# Recognition of an endonuclease-like protein by a nanobody

The starting design is a 120-residue nanobody, modelled with its three binding loops (CDR1, CDR2 and CDR3) and part of its framework against an intein-encoded DNA endonuclease-like protein from Pedobacter, possibly a single domain of it.

Target: MSNATSLPFEICTKVISEVEVGEVVANLGKILEIEEAPQAYCLVIERLGEKQVIKFEKHTLLILISNENVIHMNMEGEI

Starting design: QVQLQESGGGLVQAGGSLRLSCAASGRTSSIRLMAWFRQTPGKEREFVAAIIWSSGSTLYADSVKGRLTISRGNAKNTVSLQMNVLKPDDTAVYYCAALAEDGDLEKTYWGQGTQVTVSS

Predicted structure:
Amino acid sequence: MSNATSLPFEICTKVISEVEVGEVVANLGKILEIEEAPQAYCLVIERLGEKQVIKFEKHTLLILISNENVIHMNMEGEI
Amino acid sequence: QVQLQESGGGLVQAGGSLRLSCAASGRTSSIRLMAWFRQTPGKEREFVAAIIWSSGSTLYADSVKGRLTISRGNAKNTVSLQMNVLKPDDTAVYYCAALAEDGDLEKTYWGQGTQVTVSS
Repeated sequence: MSNATSLPFEICTKVISEVEVGEVVANLGKILEIEEAPQAYCLVIERLGEKQVIKFEKHTLLILISNENVIHMNMEGEI
Repeated sequence: QVQLQESGGGLVQAGGSLRLSCAASGRTSSIRLMAWFRQTPGKEREFVAAIIWSSGSTLYADSVKGRLTISRGNAKNTVSLQMNVLKPDDTAVYYCAALAEDGDLEKTYWGQGTQVTVSS
């Protein structure tokens, strides 16, 4: 846990309409709430213990990071 | 608004190297990160690498680790992608991207793309 520079994490991308609460957006933080509005998505994001609301254009592509959650096994069972 | 312009693409032999560059202009003070994506015909754009603007931290797709390196370029608001030990599978259009503000909204900005072709 404390050895972040040597621990792998998975990177994926999603259009903002597909993100979920609990996912971590690179450079922004963990998604706590998602509200869809006519021309935007409003996300409540927790970063460094602080909450902020960030509005995104509706087709924004986000880079998501995840903890390694299995000792390096992917969805197809590869390591 | 942010405008992105890629350069440095071309034809290269397998095992060769190429250096891509992307220059950002316009309202660049709001850039949160810059990234490279790539796309082959019939497939969705694939993440390659990103650099977080404030810290300089880098992120890489597993498929490119150890061969491709993202870094800030020497020119202001420029990023580079050093591509080494190129394989035919690296053939794609490479797009520069930035996450930055447009008014009060965060938005993904894209360059026009630059073709990289790796021949055997």

Numbering is sequential along each chain and follows no antibody scheme. CDR3 runs alongside the target's Lys55 to Glu57, while CDR1 and CDR2 meet the target loop around Asn27. The binder's framework residues Phe37, Phe47 and Trp110 together cover target Ile11, Thr13, Leu61 and Ile63.

All structures and effects described here are computed predictions, untested by experiment. Each variant mutates the best binder so far, the incumbent, and is compared with it.

## The loops around the framework patch

The first variant combines R32L and L105I. In CDR1, Arg32 hydrogen-bonds through its backbone to target Asn27 and rests on Leu28, near the like charge of target Arg47. In CDR3, Leu105 lies against target Lys55, Phe56 and Glu57. With these mutations, predicted binding declines sharply. No reliable pose emerges, so neither change can be singled out.

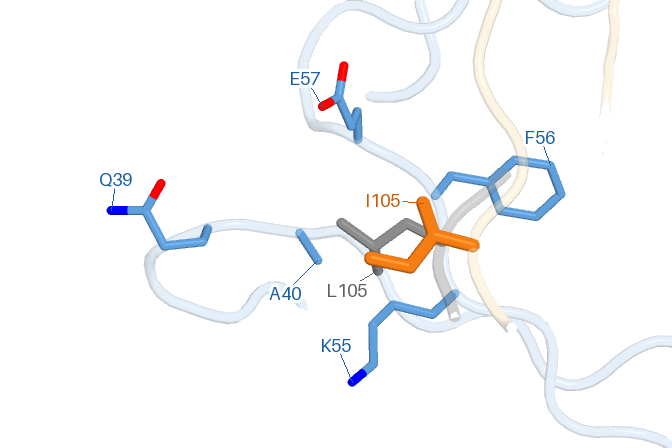
L105I near target Lys55, Phe56 and Glu57, with the old side chain gray, the new one orange and target residues blue. Each close-up shows one of several predicted models, with close polar atoms joined by dashes; the text follows the consensus of the predictions, so the two can differ.

L59N changes a CDR2 leucine that touches target Ile11, and T108V a CDR3 threonine that hydrogen-bonds to the backbone of target Leu61. This variant looks like a far worse binder in the model, and its placement is uncertain. A polar amide may suit Ile11 poorly, and valine lacks threonine's hydroxyl.

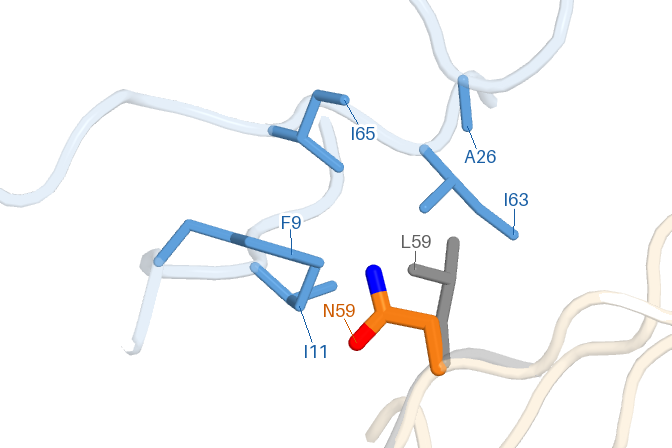
L59N, laid onto the incumbent's pose, near target Phe9, Ile11 and Ile65.

I52Y enlarges the CDR2 residue resting on target Asn27, while T108S trims the threonine bonded to target Leu61. Predicted affinity falls steeply. Tyr52 still meets Asn27, but Ser108 only grazes the target, Arg32 loses its hold, and Glu106 loses a backbone hydrogen bond to target Thr60. The bulky ring may displace neighboring CDR1.

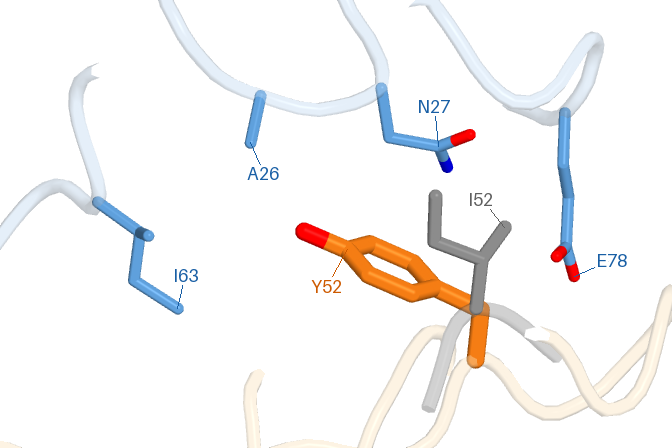
I52Y near target Ala26, Asn27 and Ile63.

## CDR3 and the target's Ile54 to Leu62 stretch

E101T replaces a CDR3 glutamate with no steady target contact, and T108M removes the hydroxyl bonded to target Leu61. When both are introduced, predicted binding improves, and the variant becomes the incumbent. Thr101 stays clear, Met108 brushes target Thr60 and Leu61, and CDR2 gains contacts with target Glu78 and Ile79. Backbone hydrogen bonds from Arg32 and Glu106 to target Asn27 and Thr60 disappear. The contacts do not clearly explain the gain.

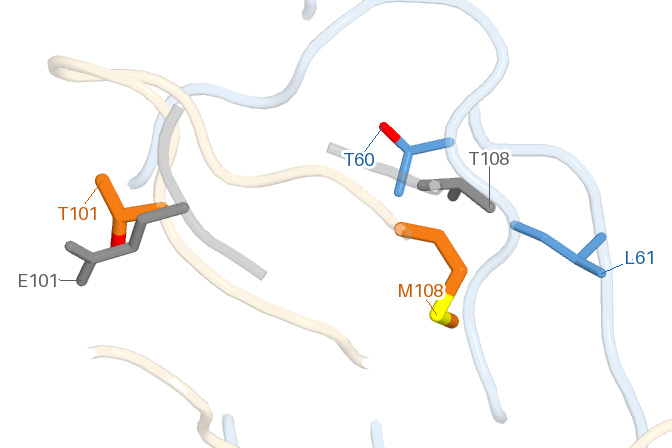
T108M and E101T, with target Thr60 and Leu61.

Next come R32N and E106L. Arg32 now rests on target Leu28 alone. Glu106 lies against target Ile54 and Phe56, pairing its backbone with those of Lys55 and Glu57. The variant looks like a better binder in the model and takes over as incumbent. Asn32 hydrogen-bonds to target Asn27 through both backbone and side chain. Leu106 keeps the pairing and also reaches target Leu28, although CDR2's new contacts vanish. An amide facing an amide and a leucine facing hydrophobic residues are both plausible contributors.

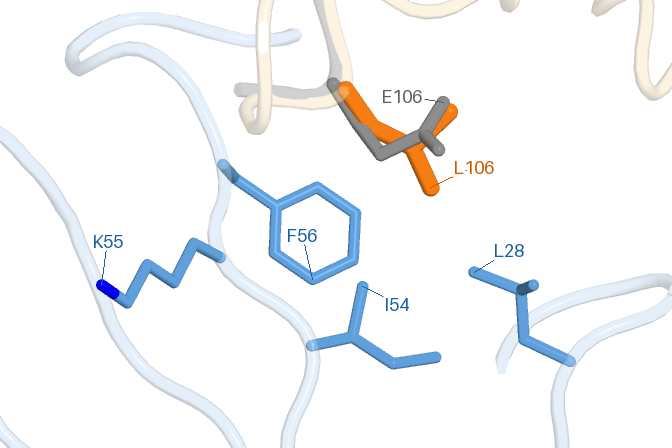
E106L among target Leu28, Ile54, Lys55 and Phe56.

N32D and L106P alter those same residues, the partners of target Asn27 and of the Ile54 to Glu57 stretch. Affinity will probably drop greatly, and the model finds no dependable pose. Proline lacks the backbone NH used in strand pairing, and aspartate's side chain cannot donate a hydrogen bond; either could be responsible.

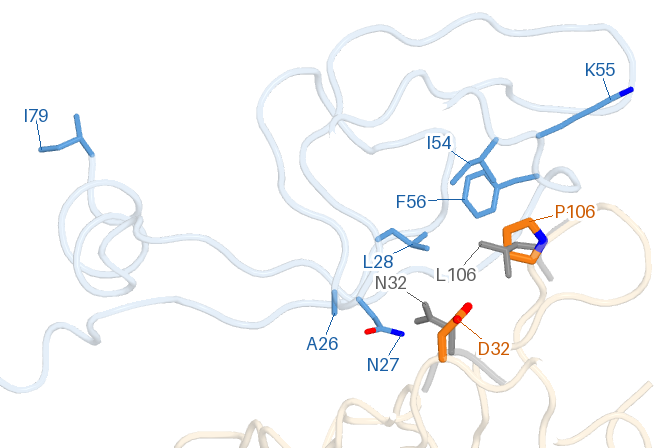
L106P and N32D, with target Asn27, Leu28, Ile54 and Phe56.

N32S shortens the partner of target Asn27, and L99S a CDR3 leucine that skims target Thr60. With this pair, predicted binding declines. Ser32 hardly reaches Asn27, Ser99 has no steady contact, and Leu106 leaves target Leu28. Met108 gains a backbone hydrogen bond to Thr60, apparently too little to compensate.

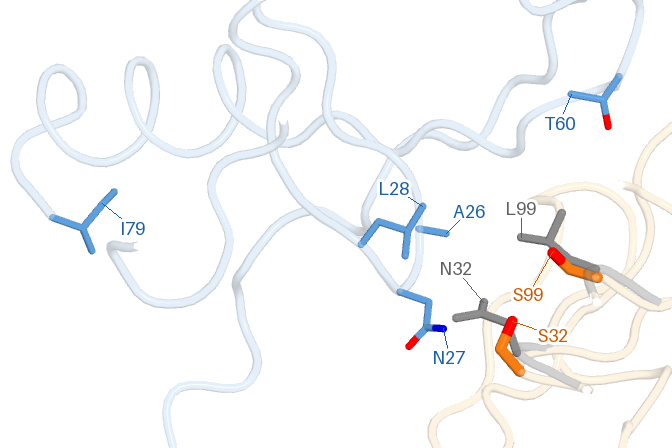
N32S and L99S, with target Asn27, Leu28 and Thr60.

L99H again changes the leucine near target Thr60, while D104Y replaces a CDR3 aspartate salt-bridged to target Lys55. The result looks like a weaker binder in the model. His99 and Tyr104 make only glancing contacts, and Leu33 leaves target Ile63, though Met108 engages Thr60 and Leu61. The lost charge pair is a likely cost.

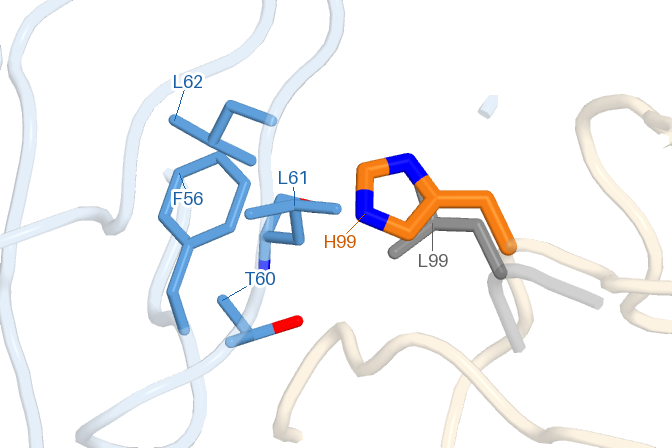
L99H near target Phe56, Thr60, Leu61 and Leu62.

L106Q makes the residue against target Leu28, Ile54 and Phe56 polar, and M108S shrinks the methionine brushing Thr60 and Leu61. Affinity is expected to decrease greatly. Gln106 keeps the backbone pairing and Phe56 but loses Leu28 and Ile54, and Asn32 releases target Asn27. Both new residues form hydrogen bonds, to target Thr60 and Leu61, which seem a poor exchange for those losses.

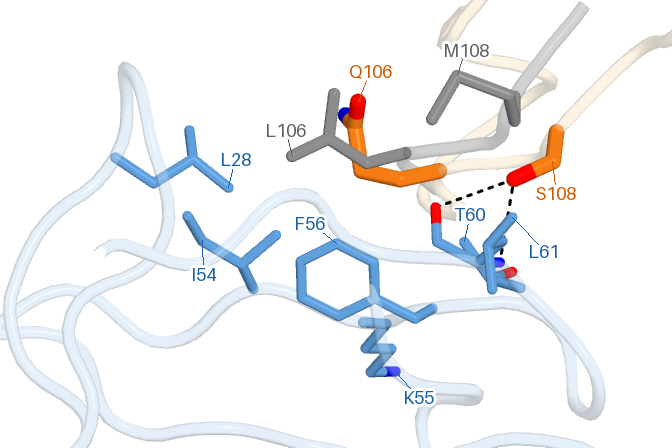
L106Q and M108S, with target Leu28, Ile54, Phe56, Thr60 and Leu61.

A50P alters a CDR2 alanine lightly touching target Ile63, and L106A truncates the leucine on target Leu28, Ile54 and Phe56. Modelled binding declines sharply. The pose shifts, Pro50 makes no steady contact, and Ala106 retains only Phe56 and the backbone pairing. Reduced hydrophobic cover and a proline-distorted strand could both contribute.

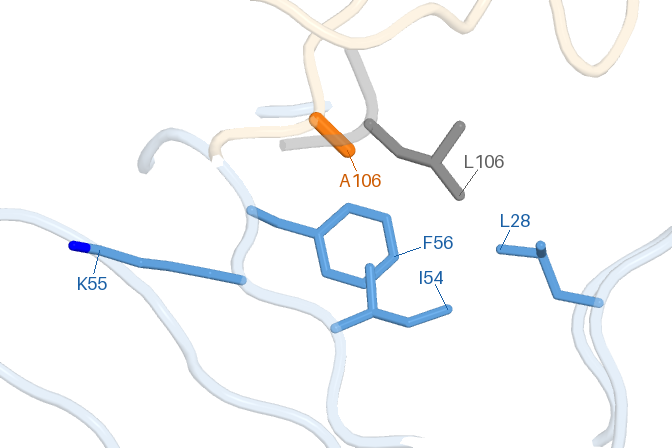
L106A beside target Leu28, Ile54, Lys55 and Phe56.

The same truncation, L106A, now accompanies D104F, which replaces the salt-bridge partner of target Lys55. This variant is predicted to be a worse binder than the incumbent. Phe104 pairs its backbone with Lys55 and Leu99 reaches target Leu28, but Ala106 loses Leu28, Ile54 and the backbone bond to Glu57. Leu33 and Leu105 also shed contacts. Backbone pairing apparently cannot replace the side-chain interactions.

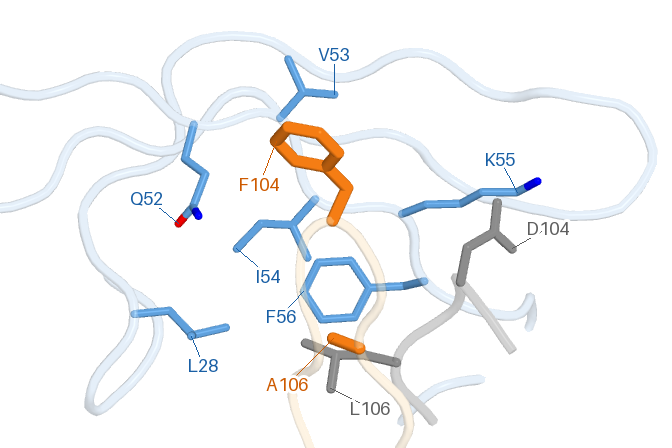
L106A and D104F, with target Leu28, Ile54, Lys55 and Phe56.

T58V changes a CDR2 threonine with no steady contact, and L106F enlarges the leucine on target Leu28, Ile54 and Phe56. Affinity will probably stay put, so the incumbent remains. Val58 stays clear, while Phe106 keeps Ile54, Phe56 and the pairing, trading Leu28 for target Ile79. The site seems to accept more than one large hydrophobic shape.

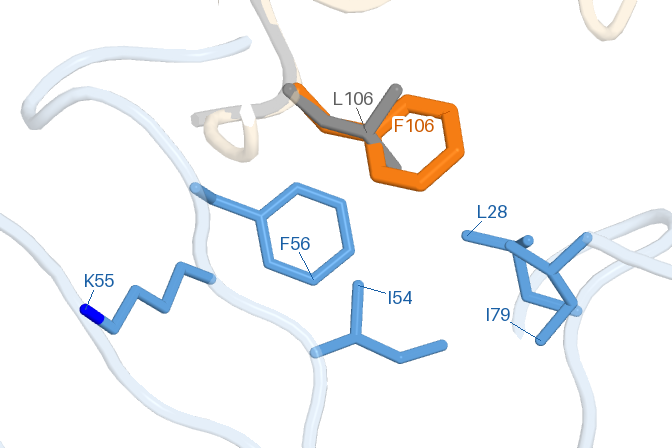
L106F among target Leu28, Ile54, Phe56 and Ile79.

L99D puts a charge on the residue skimming target Thr60, and K107R replaces a CDR3 lysine salt-bridged to target Glu57. With both in place, predicted binding declines steeply. Arg107 preserves the bridge and Met108 gains contacts, but Asp99 finds no partner and Asn32 loses target Asn27. The aspartate is the likelier culprit, perhaps by unsettling the loops.

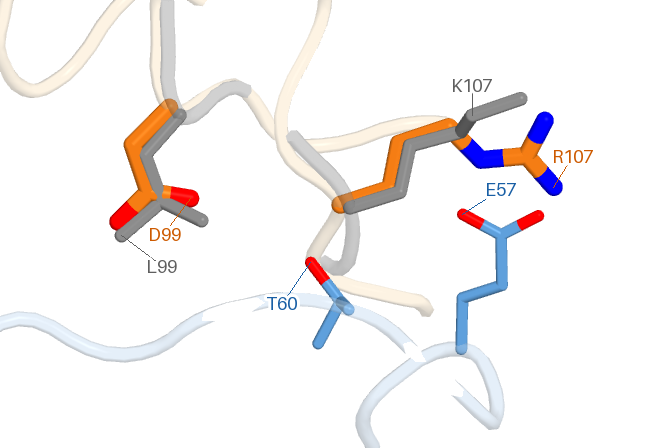
K107R and L99D, with target Glu57 and Thr60.

## CDR1, CDR2 and the surface around target Asn27

N32Y and D104Q replace the polar partners of target Asn27 and Lys55, respectively. The variant looks like a poorer binder in the model. Tyr32 keeps the backbone bond and reaches target Leu28, and Leu59 gains target Ile65. However, the side-chain bond to Asn27 is gone and neutral Gln104 scarcely meets Lys55, which probably outweighs the added packing.

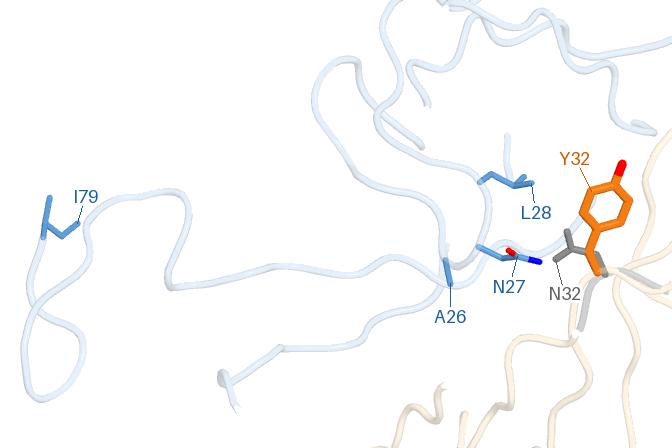
N32Y near target Ala26, Asn27 and Leu28.

L59F enlarges the leucine now on target Phe9 and Ile11, and L106Q again replaces the one on Leu28, Ile54 and Phe56. Affinity is expected to fall greatly. Phe59 trades Phe9 for target Ile65, Gln106 again loses Leu28 and Ile54, and Asn32 and Phe37 lose some packing. The repeat suggests that glutamine suits this patch poorly, though it is never tested alone.

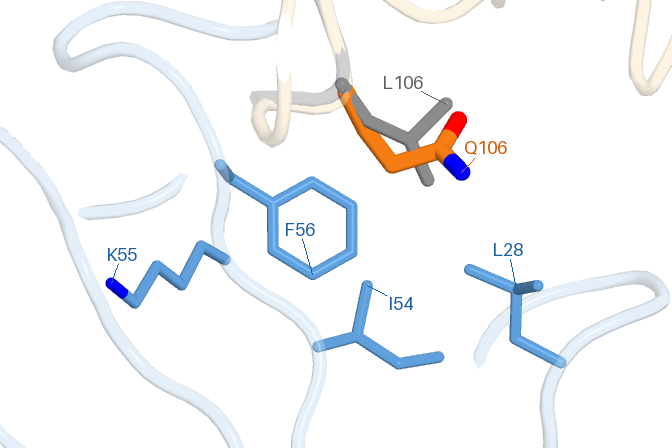
L106Q beside target Leu28, Ile54 and Phe56.

L33I reshapes a CDR1 leucine on target Ile63, and I52P the isoleucine on target Asn27. When they are introduced, predicted binding improves, and both are carried forward. Ile33 joins Pro52 against Asn27, while Asn32 bonds to that residue's backbone and takes over target Leu28 from Leu106. Leu99 reaches target Leu62. The pair may help the two loops fit around Asn27.

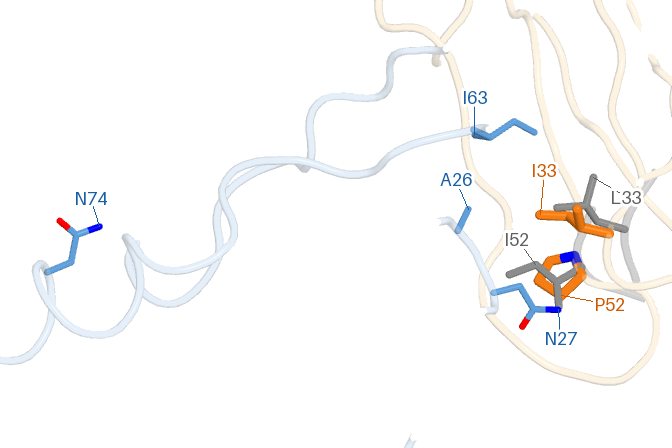
L33I and I52P, with target Ala26, Asn27 and Ile63.

S55N and S57V alter two CDR2 serines, the first grazing target Asn27 and the second without steady contact. In the model, this variant looks neither better nor worse than the incumbent, which stays. The new residues remain equally peripheral, a likely reason, although Leu99 loses target Leu62.

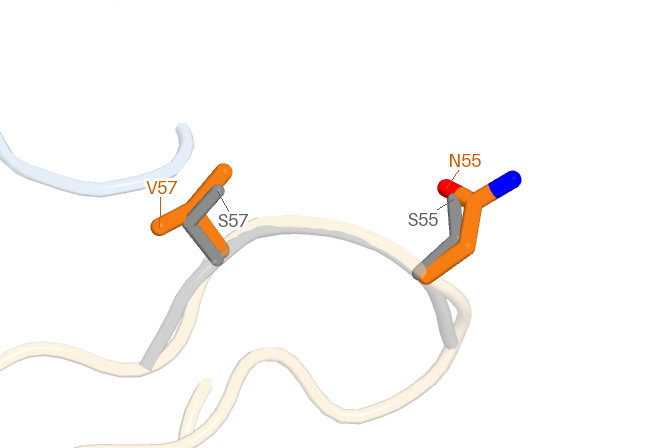
S55N and S57V, with no target residue close enough to be drawn.

## The hydrophobic contacts and their neighbors

L59P changes the leucine now on target Ile11 and Ile65, and L106I the one on Ile54 and Phe56. Affinity will probably decrease. Ile106 preserves those contacts and the pairing, adding a backbone bond to target Thr60, whereas Pro59 loses Ile65. The proline therefore seems the likelier cause.

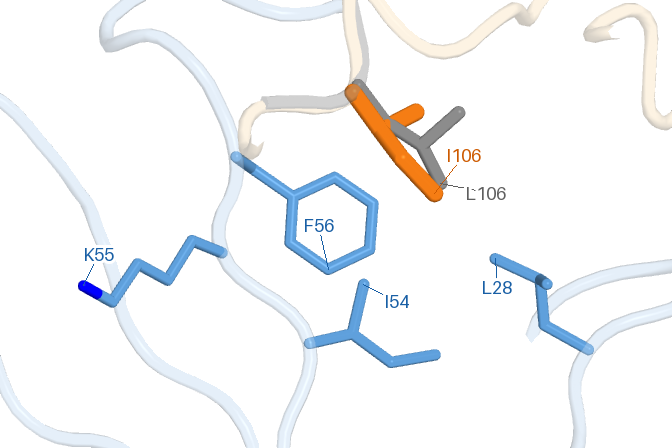
L106I beside target Leu28, Ile54 and Phe56.

I33E places a charge on the residue against target Asn27, and L99V shortens the leucine on target Leu62. Predicted binding declines sharply, and no trustworthy pose remains. Burying a glutamate could be costly, but valine's share is unknown.

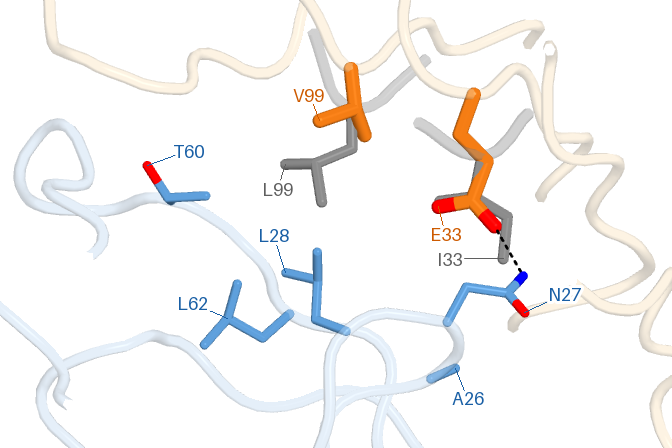
I33E and L99V, with target Asn27, Leu28 and Leu62.

## What the target asks of a binder

The best design carries R32N, L33I, I52P, E101T, E106L and T108M. It has a confidently modelled interface and is predicted to bind far better than the start.

Final design: QVQLQESGGGLVQAGGSLRLSCAASGRTSSINIMAWFRQTPGKEREFVAAIPWSSGSTLYADSVKGRLTISRGNAKNTVSLQMNVLKPDDTAVYYCAALATDGDLLKMYWGQGTQVTVSS

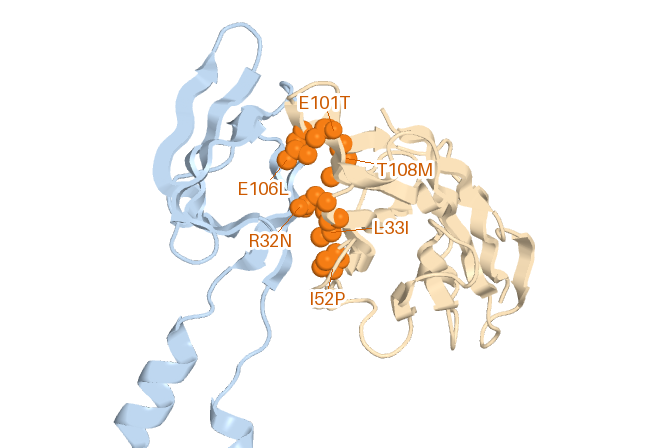
The whole final complex, with the target pale blue, the binder pale orange and side chains that differ from the start as orange spheres.

The predictions favor a CDR3 whose backbone pairs with target Lys55 and Glu57, with a large hydrophobic side chain at binder position 106, leucine or phenylalanine, over target Ile54 and Phe56. Complementary charges flank it: Asp104 for target Lys55 and Lys107 for target Glu57. Around target Asn27, they favor the amide of Asn32, supported by nonpolar Ile33 and Pro52.

The remaining surface appears to want hydrophobic cover: Leu59 on target Ile11 and Ile65, Leu99 on Leu62, and Met108 on Leu61. The framework aromatics Phe37, Phe47 and Trp110 complete this cover, but were never varied.

The predictions disfavor small, polar or proline residues at binder position 106, loss of the charge at 104, acidic residues at 32, 33 or 99, and replacement of Leu59 or Leu99. Because every mutation came with a partner, these preferences are inferences, firmest where they recur across variants.